Target, a cold-shock protein from Actinomycetota: MQATVFSHAPDSPTVVVTDDGLRLQAQPHVFAASGLRFVRPGQRVSITVEDGVVTRLWIVGIGDGETIG

Starting antibody Fv: VH: EVQLVESGPALVKPTQTLTLTCSFSGFSLSTSIYQVSWIRQPPGKALEWLALIEQIGSKTYITYSSSLKTRLTISKDTSKSQVVLTMTNMDPVDTATYYCARARYDTRTYSVSFDLWGRGTLVTVSS VL: QPVLTQPPSASGTPGQRVTISCSGSSSNTGIKSVSWYQQVPGTAPKLLIYGNNKRPSGVPDRFSGSKSATSASLAISGLQSEDEADYYCAAQESPYRQDQVFGGGTKLTVL

The predicted pose of the binder on its target:
Amino acid sequence: MQATVFSHAPDSPTVVVTDDGLRLQAQPHVFAASGLRFVRPGQRVSITVEDGVVTRLWIVGIGDGETIG
Amino acid sequence: EVQLVESGPALVKPTQTLTLTCSFSGFSLSTSIYQVSWIRQPPGKALEWLALIEQIGSKTYITYSSSLKTRLTISKDTSKSQVVLTMTNMDPVDTATYYCARARYDTRTYSVSFDLWGRGTLVTVSS
Amino acid sequence: QPVLTQPPSASGTPGQRVTISCSGSSSNTGIKSVSWYQQVPGTAPKLLIYGNNKRPSGVPDRFSGSKSATSASLAISGLQSEDEADYYCAAQESPYRQDQVFGGGTKLTVL
């Protein structure tokens, strides 16, 4: 599903808001697994959610095999 | 100066639609730090939260009270620093002081608090 | 649809410590924080405590908050006549949505 980054900081959960208004968290290890260096508030992301927790986070075309600089 | 000011009619007849405007200054919704909320209080009764609106990036996010969501519409004009609440099918039980308030989501506690309130506007619903 | 329950009234004399409770549903409030608001009659509410125990700038340190799994408390030490007001707790109704619920309010009388 799609979401928007609300907040992101090193070693803290990344808070995202789904299009239907749920605020969910991606723990630091989930963000690290994305291969992204950082995201900013307002960034659109794709997520998977299990039991109210973000289990995967990516940006289409970046996490699918592209080299991140 | 940071403030919020409510404006709208003091008297509304039953079945009419109420439109309230919150004009604020000293902060912007475009920063994604703050939100604006409406809260009401019937005379001598408890506070009741109605709606919240925010901007995150270029997207607008809205949350309504589950019990009143079919009667409420909230919108914003970020460039004018205004938020508008519309409430349909007004009834005498909706007589209350209506407040707009600044809200902030605290990322450490993952919760909202209302750190600045307007003075409120009394809306009386009577025949 | 959680309900936040507060005692309808509380009282104390100047200089005493008064505690106001706020009780919610038993199991789900342990991950959400409580905020507290003071409302002097005829005025708008004012934020006293956020995040269970944090004071915004300008709120005296004689106001303090605490939370357990299912309840929260506002404590007022060194009670003063200007503390006579209504006090409301608030919390999110859901762990994931920003729906707010207020307690029923507590009228504090300073004797």
């Amino acid at each position: 599903m799609q979401a928007t980054v609300f907040s992101h900081a090193p070693d803290s959960p990344t808070v995202v808001v789904t299009d239907d208004g749920l605020r969910l968290q991606a723990q630091p290890h989930v963000f690290a697994a994305s291969g992204l260096r950082f995201v900013r508030p307002g960034q659109r992301v794709s997520i998977t959610v299990e039991d109210g927790v973000v289990t995967r986070l990516w940006i289409v075309g970046i996490g699918d095999g592209e080299t991140i600089g | 100066e940071v403030q919020l000011v409510e404006s709208g009619p003091a008297l509304v007849k039953p079945t009419q639609t109420l439109t309230l405007t919150c004009s604020f200054s000293g902060f912007s919704l475009s920063t994604s730090i703050y939100q604006v909320s409406w809260i009401r209080q019937p005379p001598g009764k408890a506070l009741e939260w109605l709606a919240l609106i925010e901007q995150i990036g270029s997207k607008t996010y809205i949350t309504y009270s589950s019990s009143l969501k079919t009667r409420l519409t909230i919108s914003k004009d970020t460039s004018k620093s205004q938020v508008v609440l519309t409430m349909t099918n007004m009834d005498p039980v909706d007589t209350a002081t209506y407040y707009c308030a600044r809200a902030r989501y605290d990322t450490r506690t993952y919760s909202v608090s209302f750190d600045l309130w307007g003075r409120g506007t009394l809306v009386t619903v009577s025949s | 649809q959680p309900v936040l329950t507060q005692p309808p009234s509380a009282s104390g004399t100047p200089g005493q410590r008064v505690t106001i409770s706020c009780s919610g549903s038993s199991s789900n409030t342990g991950i959400k924080s409580v905020s507290w608001y003071q409302q002097v009659p005829g005025t708008a509410p004012k934020l006293l405590i956020y995040g269970n125990n944090k004071r915004p700038s300008g709120v005296p340190d004689r106001f303090s908050g605490s939370k357990s799994a299912t309840s929260a408390s506002l404590a007022i030490s060194g009670l003063q006549s200007e503390d006579e007001a209504d006090y409301y707790c608030a919390a999110q109704e859901s762990p994931y949505r920003q729906d707010q619920v207020f307690g029923g309010g507590t009228k504090l009388t300073v004797l």

The site is a patch of strands and neighbouring loops. Target F6, V15, V17, L22 and L24 offer nonpolar surface, T4 and S7 offer hydroxyls, and D19, D20, R23 and R44 carry charge. The antibody reaches it through CDR-H2, CDR-H3 and CDR-L3, with residues numbered sequentially along each chain.

All structures here are computer models, and every binding effect is predicted from them rather than measured. Each round alters the best design so far, the incumbent.

## Round 1: Lysine to arginine

What does heavy-chain K59R with light-chain S94N do? K59 rests against the like-charged target R44, while S94 has no steady contact.

Predicted affinity increases, and this becomes the incumbent. R59 stays beside R44 but adds a salt bridge to target D19, perhaps through arginine's longer reach. N94 makes no steady contact, and light-chain Y96 loses target L22. The bridge is a plausible cause, though neither substitution is tested alone.

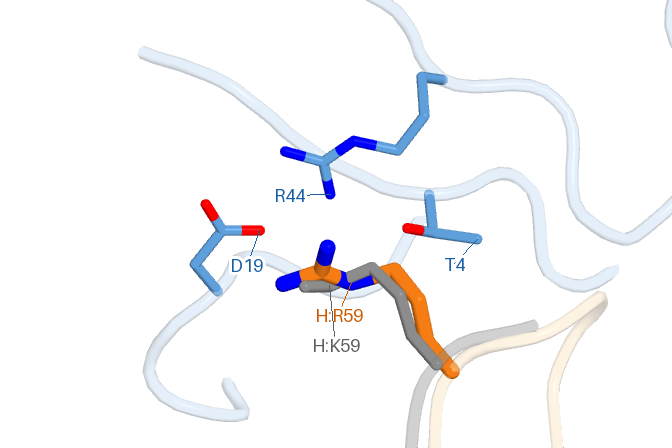
Heavy-chain K59R near target T4, D19 and R44, with the old side chain gray, the new one orange and target residues blue. Each close-up shows one of several predicted models, with close polar atoms joined by dashes; only those that persist from model to model count as bonds in the text.

## Round 2: Around F6

How does heavy-chain I56K/Y105W fare? I56 lies against target T4, F6 and V17, and Y105 against F6 and R23.

The modelled interaction gets much weaker, so the incumbent stays. No reliable binding pose emerges. Lysine probably suits the nonpolar patch poorly, and tryptophan may also crowd the site.

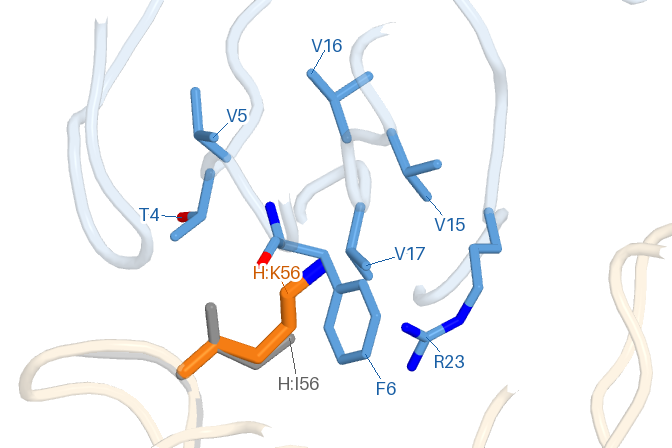
Heavy-chain I56K laid onto the earlier design's pose, near target T4, F6 and V17.

## Round 3: Shorter side chains in CDR-H2

What follows from heavy-chain E54D/Y61V? E54 forms a salt bridge with target R23, while Y61 hydrogen-bonds to T4 and touches V17.

Predicted affinity decreases sharply, and the pair is dropped. The antibody's placement becomes uncertain. Aspartate keeps the charge but may fall short of R23, and valine lacks tyrosine's ring and hydroxyl.

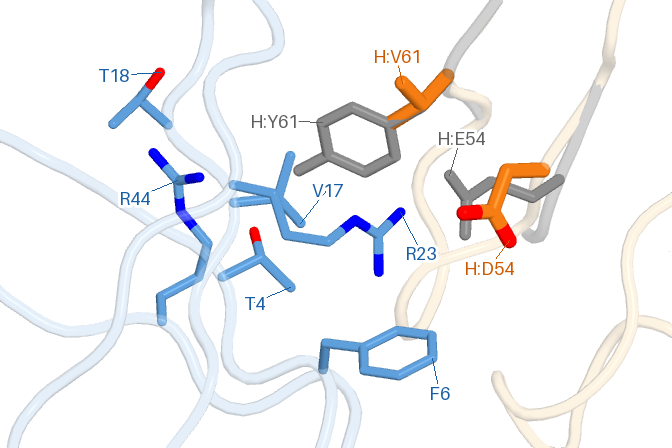
Heavy-chain E54D/Y61V laid onto the earlier design's pose, near target T4, V17 and R23.

## Round 4: A tyrosine on each chain

What about heavy-chain Y61T with light-chain Y96H? Y61 meets target T4 and V17. Y96 makes a backbone-to-backbone hydrogen bond with target R23 and leans on L24 and G52.

The modelled interaction gets far weaker, leaving the incumbent in place. There is no trustworthy pose to inspect. Threonine's hydroxyl may sit too near the backbone to reach T4, but either substitution could be responsible.

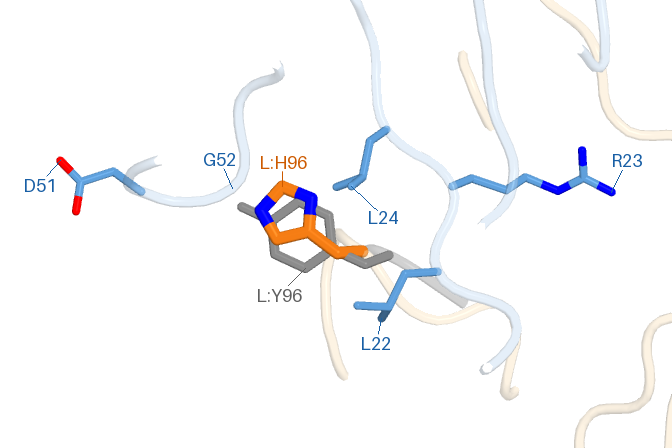
Light-chain Y96H near target L22, R23, L24 and G52.

## Round 5: Glutamate in CDR-H3

Where does heavy-chain T31N/Y105E lead? T31 has no steady contact, and Y105 lies against target F6 and R23.

Predicted affinity increases, and both substitutions are carried forward. E105 still touches F6 and forms a salt bridge with R23, while N31 stays clear of the target. Elsewhere, heavy-chain S32 meets F6, light-chain R97 bridges to target D20, and light-chain Y96 loses G52. Pairing R23 with another acid may contribute.

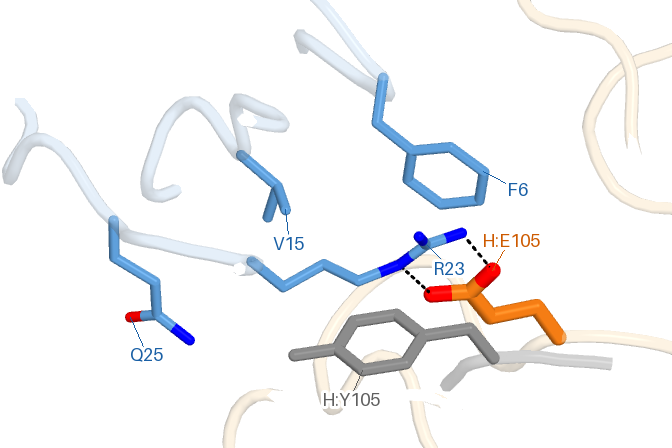
Heavy-chain Y105E near target F6, V15 and R23.

## Round 6: Moving the negative charge

What happens with heavy-chain E105Y/R108D? E105 touches target F6 and pairs with R23, while R108 only grazes S12 and Q25.

Predicted affinity is about unchanged, and the incumbent holds. Y105 lies against F6 and R23 again, and D108 has no steady contact. Light-chain Y96 regains G52, while R97 loses its bridge to D20. Either tyrosine or glutamate seems workable at 105, which cautions against crediting the previous gain to glutamate alone.

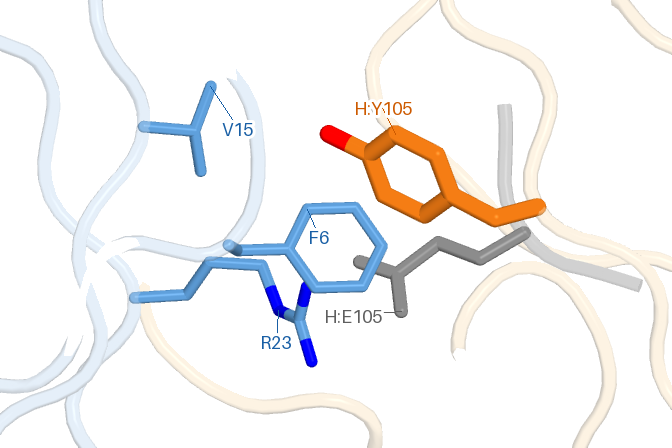
Heavy-chain E105Y near target F6, V15 and R23.

## Round 7: Small polar residues

How does the interface respond to heavy-chain R59N/T107S? R59 pairs with target D19 and rests on R44, and T107 now touches S7.

The modelled interaction gets much weaker, so neither is kept. N59 hydrogen-bonds to target T4, and the backbone of S107 to S7. However, position 59 loses D19 and R44, and light-chain R97 loses its D20 bridge. The new hydrogen bonds apparently cannot replace the lost charge pairs and packing.

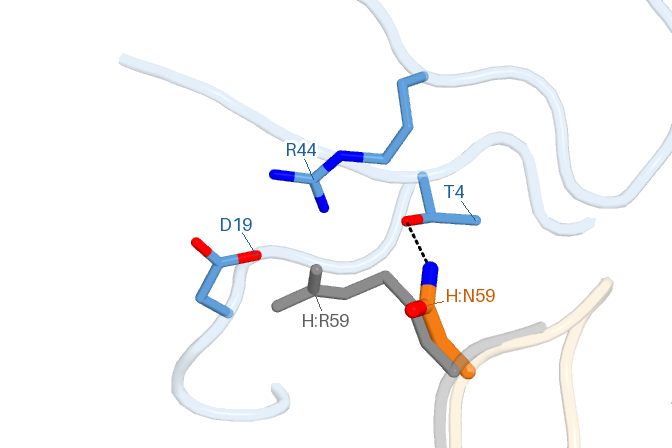
Heavy-chain R59N near target T4, D19 and R44.

## Round 8: Two partners of R23

What comes of heavy-chain E54T with light-chain Y96L? E54 bridges to target R23, while Y96 bonds to its backbone and touches L24.

Predicted affinity decreases, and the incumbent remains. T54 only brushes R23. L96 keeps the backbone bond but loses L24. The missing charge pair and reduced packing are both likely costs.

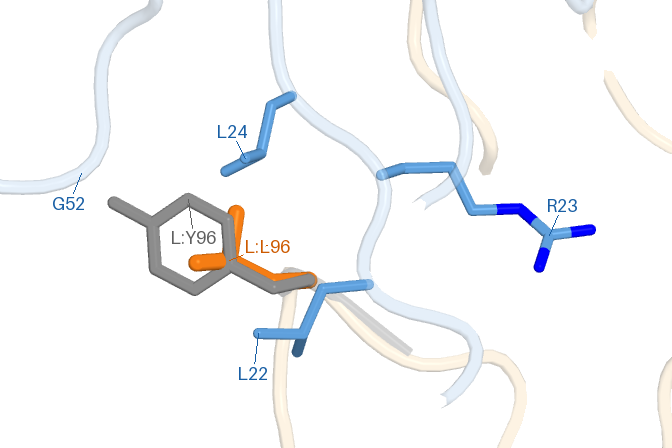
Light-chain Y96L near target L22, R23 and L24.

## Round 9: Leucine and histidine

What does heavy-chain A103L with light-chain Y96H bring? A103 has no steady contact, and Y96 holds the target's R23 backbone and L24.

The modelled interaction gets stronger, making this the new incumbent. H96 keeps both contacts and adds a side-chain hydrogen bond to R23's backbone, a plausible benefit of its ring nitrogen. L103 stays off the target but might shape CDR-H3. Heavy-chain E105 gains packing with R23, while heavy-chain Y110 loses Q25 and light-chain R97 loses its D20 bridge. Since histidine works here, Y61T becomes the likelier culprit in round 4.

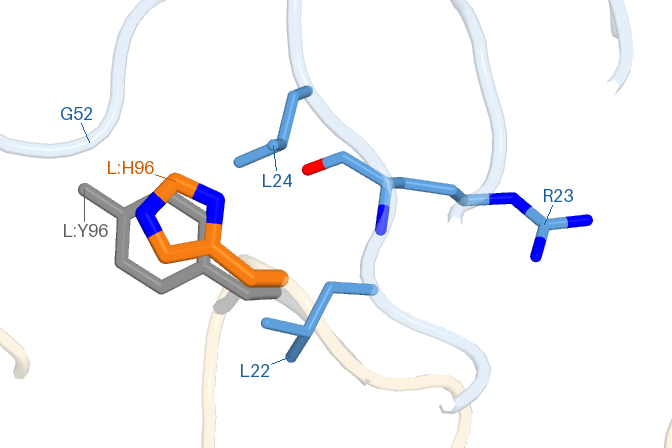
Light-chain Y96H beside target R23 and L24.

## Round 10: Charges at the rim

How does heavy-chain G57R/Y110E perform? G57 grazes target G42, while Y110 hydrogen-bonds to the backbone of P13 and covers V15.

Predicted affinity decreases steeply, and the pair is discarded. R57 settles against G42, but E110 has no steady contact. Heavy-chain T107 gains contacts with F6, S7 and V15, yet S32 loses F6, R59 loses D19, and E105 packs less against R23. Losing the tyrosine probably hurts, and replacing glycine may distort CDR-H2.

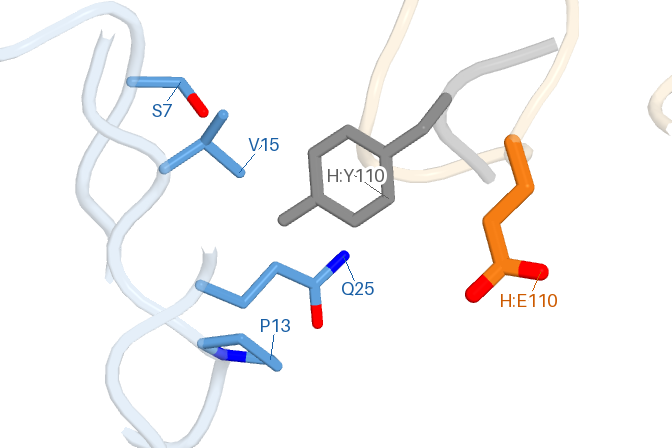
Heavy-chain Y110E near target S7, P13, V15 and Q25.

## Round 11: Aspartate and glutamine

What is the effect of heavy-chain R59D with light-chain H96Q? R59 contacts target D19 and R44, and H96 holds R23's backbone and L24.

The modelled interaction gets far weaker, so the incumbent stands. No dependable pose is found. Aspartate could attract R44 but might be repelled by D19, and glutamine gives up the ring beside L24.

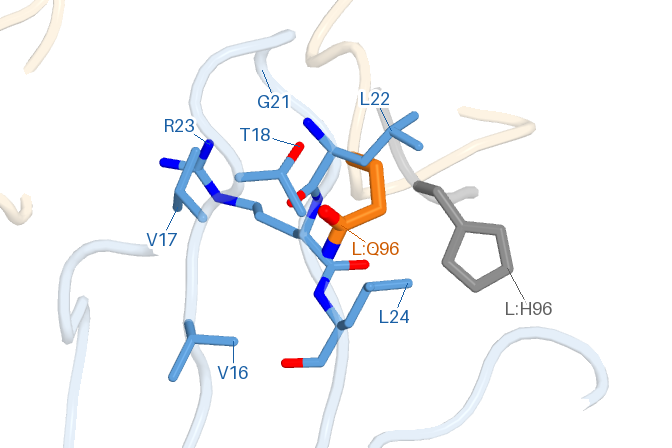
Light-chain H96Q laid onto the earlier design's pose, near target L22, R23 and L24.

## Round 12: Glycine and alanine

Where does heavy-chain S32G/E105A leave the design? Both original residues touch target F6, and E105 also packs and pairs with R23.

Predicted affinity decreases greatly, and neither substitution survives. G32 hardly reaches F6, while A105 keeps F6 but loses R23. Heavy-chain Y61 gains G21, and light-chain H96 loses L24. Unlike tyrosine or glutamate, alanine seems too short to span F6 and R23, though glycine may share the blame.

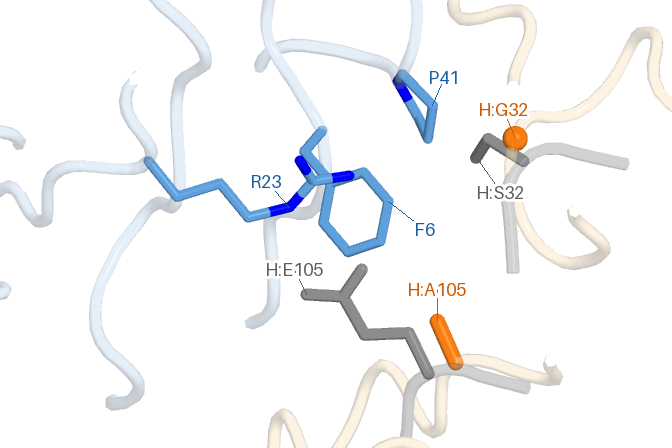
Heavy-chain S32G/E105A near target F6, R23 and P41.

## Round 13: Positions 59 and 107

What results from heavy-chain R59N/T107E? R59 meets target D19 and R44, and T107 touches S7.

The modelled interaction gets weaker, and the incumbent is retained. N59 again trades D19 and R44 for a hydrogen bond to T4. E107 keeps S7 and adds a backbone hydrogen bond to it. Both R59N designs lose ground, suggesting that the arginine matters, although each also alters 107.

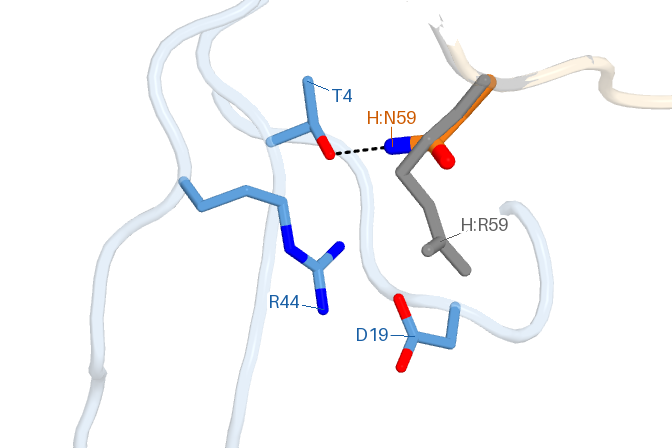
Heavy-chain R59N beside target T4, D19 and R44.

## Round 14: Nonpolar residues in CDR-L3

How does light-chain H96W/R97V turn out? H96 holds target R23 and L24, while R97 hydrogen-bonds to D20's backbone and lies along L22.

Predicted affinity decreases sharply, so both are set aside. The model cannot settle on a pose. Tryptophan may be too bulky here, and valine's side chain cannot hydrogen-bond to D20.

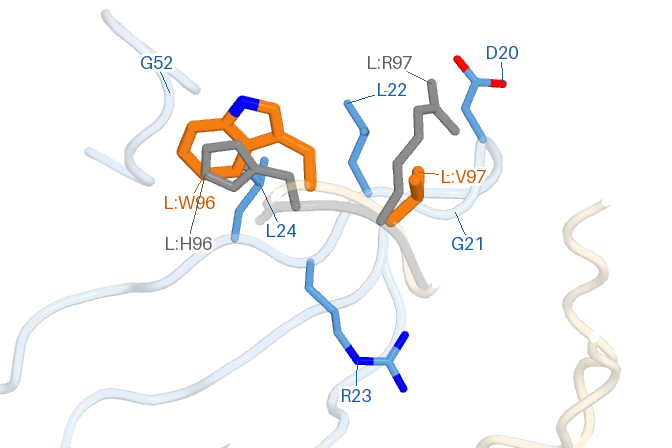
Light-chain H96W/R97V laid onto the earlier design's pose, near target D20, L22, R23 and L24.

## Round 15: Relocating a ring

What does heavy-chain I56F/Y61L do? I56 covers target T4, F6 and V17, while Y61 bonds to T4 and touches V17.

The modelled interaction gets much weaker, and the incumbent stays. F56 keeps the same partners, but L61 loses the hydrogen bond and only skims V17, D19, G21 and R23. Heavy-chain R59 loses its packing on R44, while heavy-chain T107 gains F6 and light-chain H96 gains L22 and G52. Suspicion falls on losing Y61, as in rounds 3 and 4.

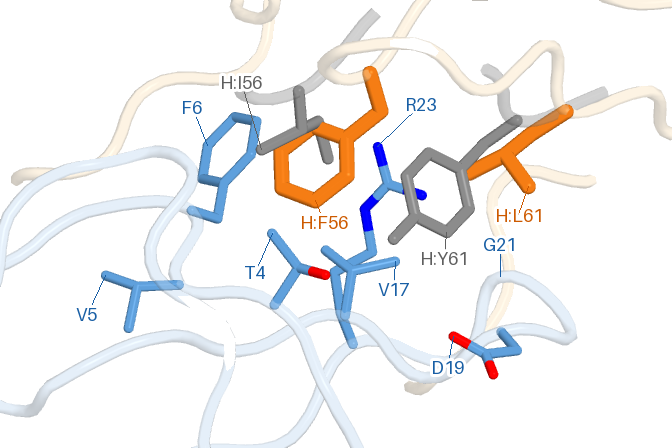
Heavy-chain I56F/Y61L near target T4, F6, V17 and R23.

## What the target wants

The best design comes from round 9, carrying heavy-chain T31N/K59R/A103L/Y105E and light-chain S94N/Y96H. Its interface is confidently modelled, and its predicted affinity is far above the starting antibody's.

Final sequence: VH: EVQLVESGPALVKPTQTLTLTCSFSGFSLSNSIYQVSWIRQPPGKALEWLALIEQIGSRTYITYSSSLKTRLTISKDTSKSQVVLTMTNMDPVDTATYYCARLREDTRTYSVSFDLWGRGTLVTVSS VL: QPVLTQPPSASGTPGQRVTISCSGSSSNTGIKSVSWYQQVPGTAPKLLIYGNNKRPSGVPDRFSGSKSATSASLAISGLQSEDEADYYCAAQENPHRQDQVFGGGTKLTVL

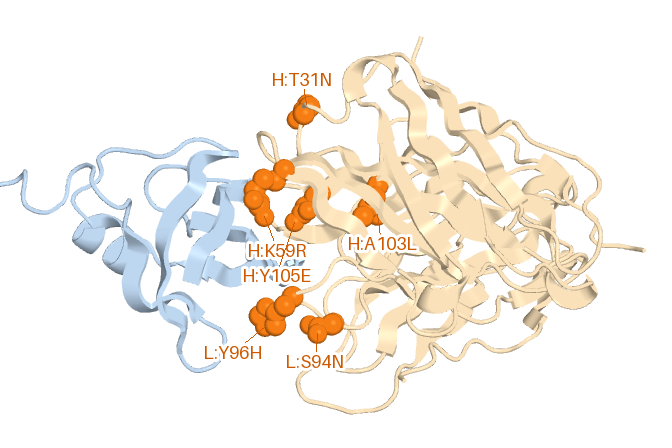
The final complex, with the target pale blue, the antibody pale orange and side chains that differ from the start as orange spheres.

Substitutions always came in pairs, so preferences at single positions are inferences. The predictions favor surrounding target R23 with glutamate at heavy-chain 54, glutamate or tyrosine at heavy-chain 105, and histidine at light-chain 96 to bond with its backbone.

They also favor covering the target's nonpolar surface with heavy-chain I56 on F6 and V17, Y61 on V17 with its hydroxyl reaching T4, and Y110 on V15. Around the target's acidic loop, they favor arginines: heavy-chain R59 for D19 and light-chain R97 for D20.

Avoid shortening the side chains that reach R23, replacing heavy-chain Y61 or R59, or swapping heavy-chain I56 or Y110 for a charged residue. Every design that did so has lower predicted affinity, even when it gained contacts elsewhere.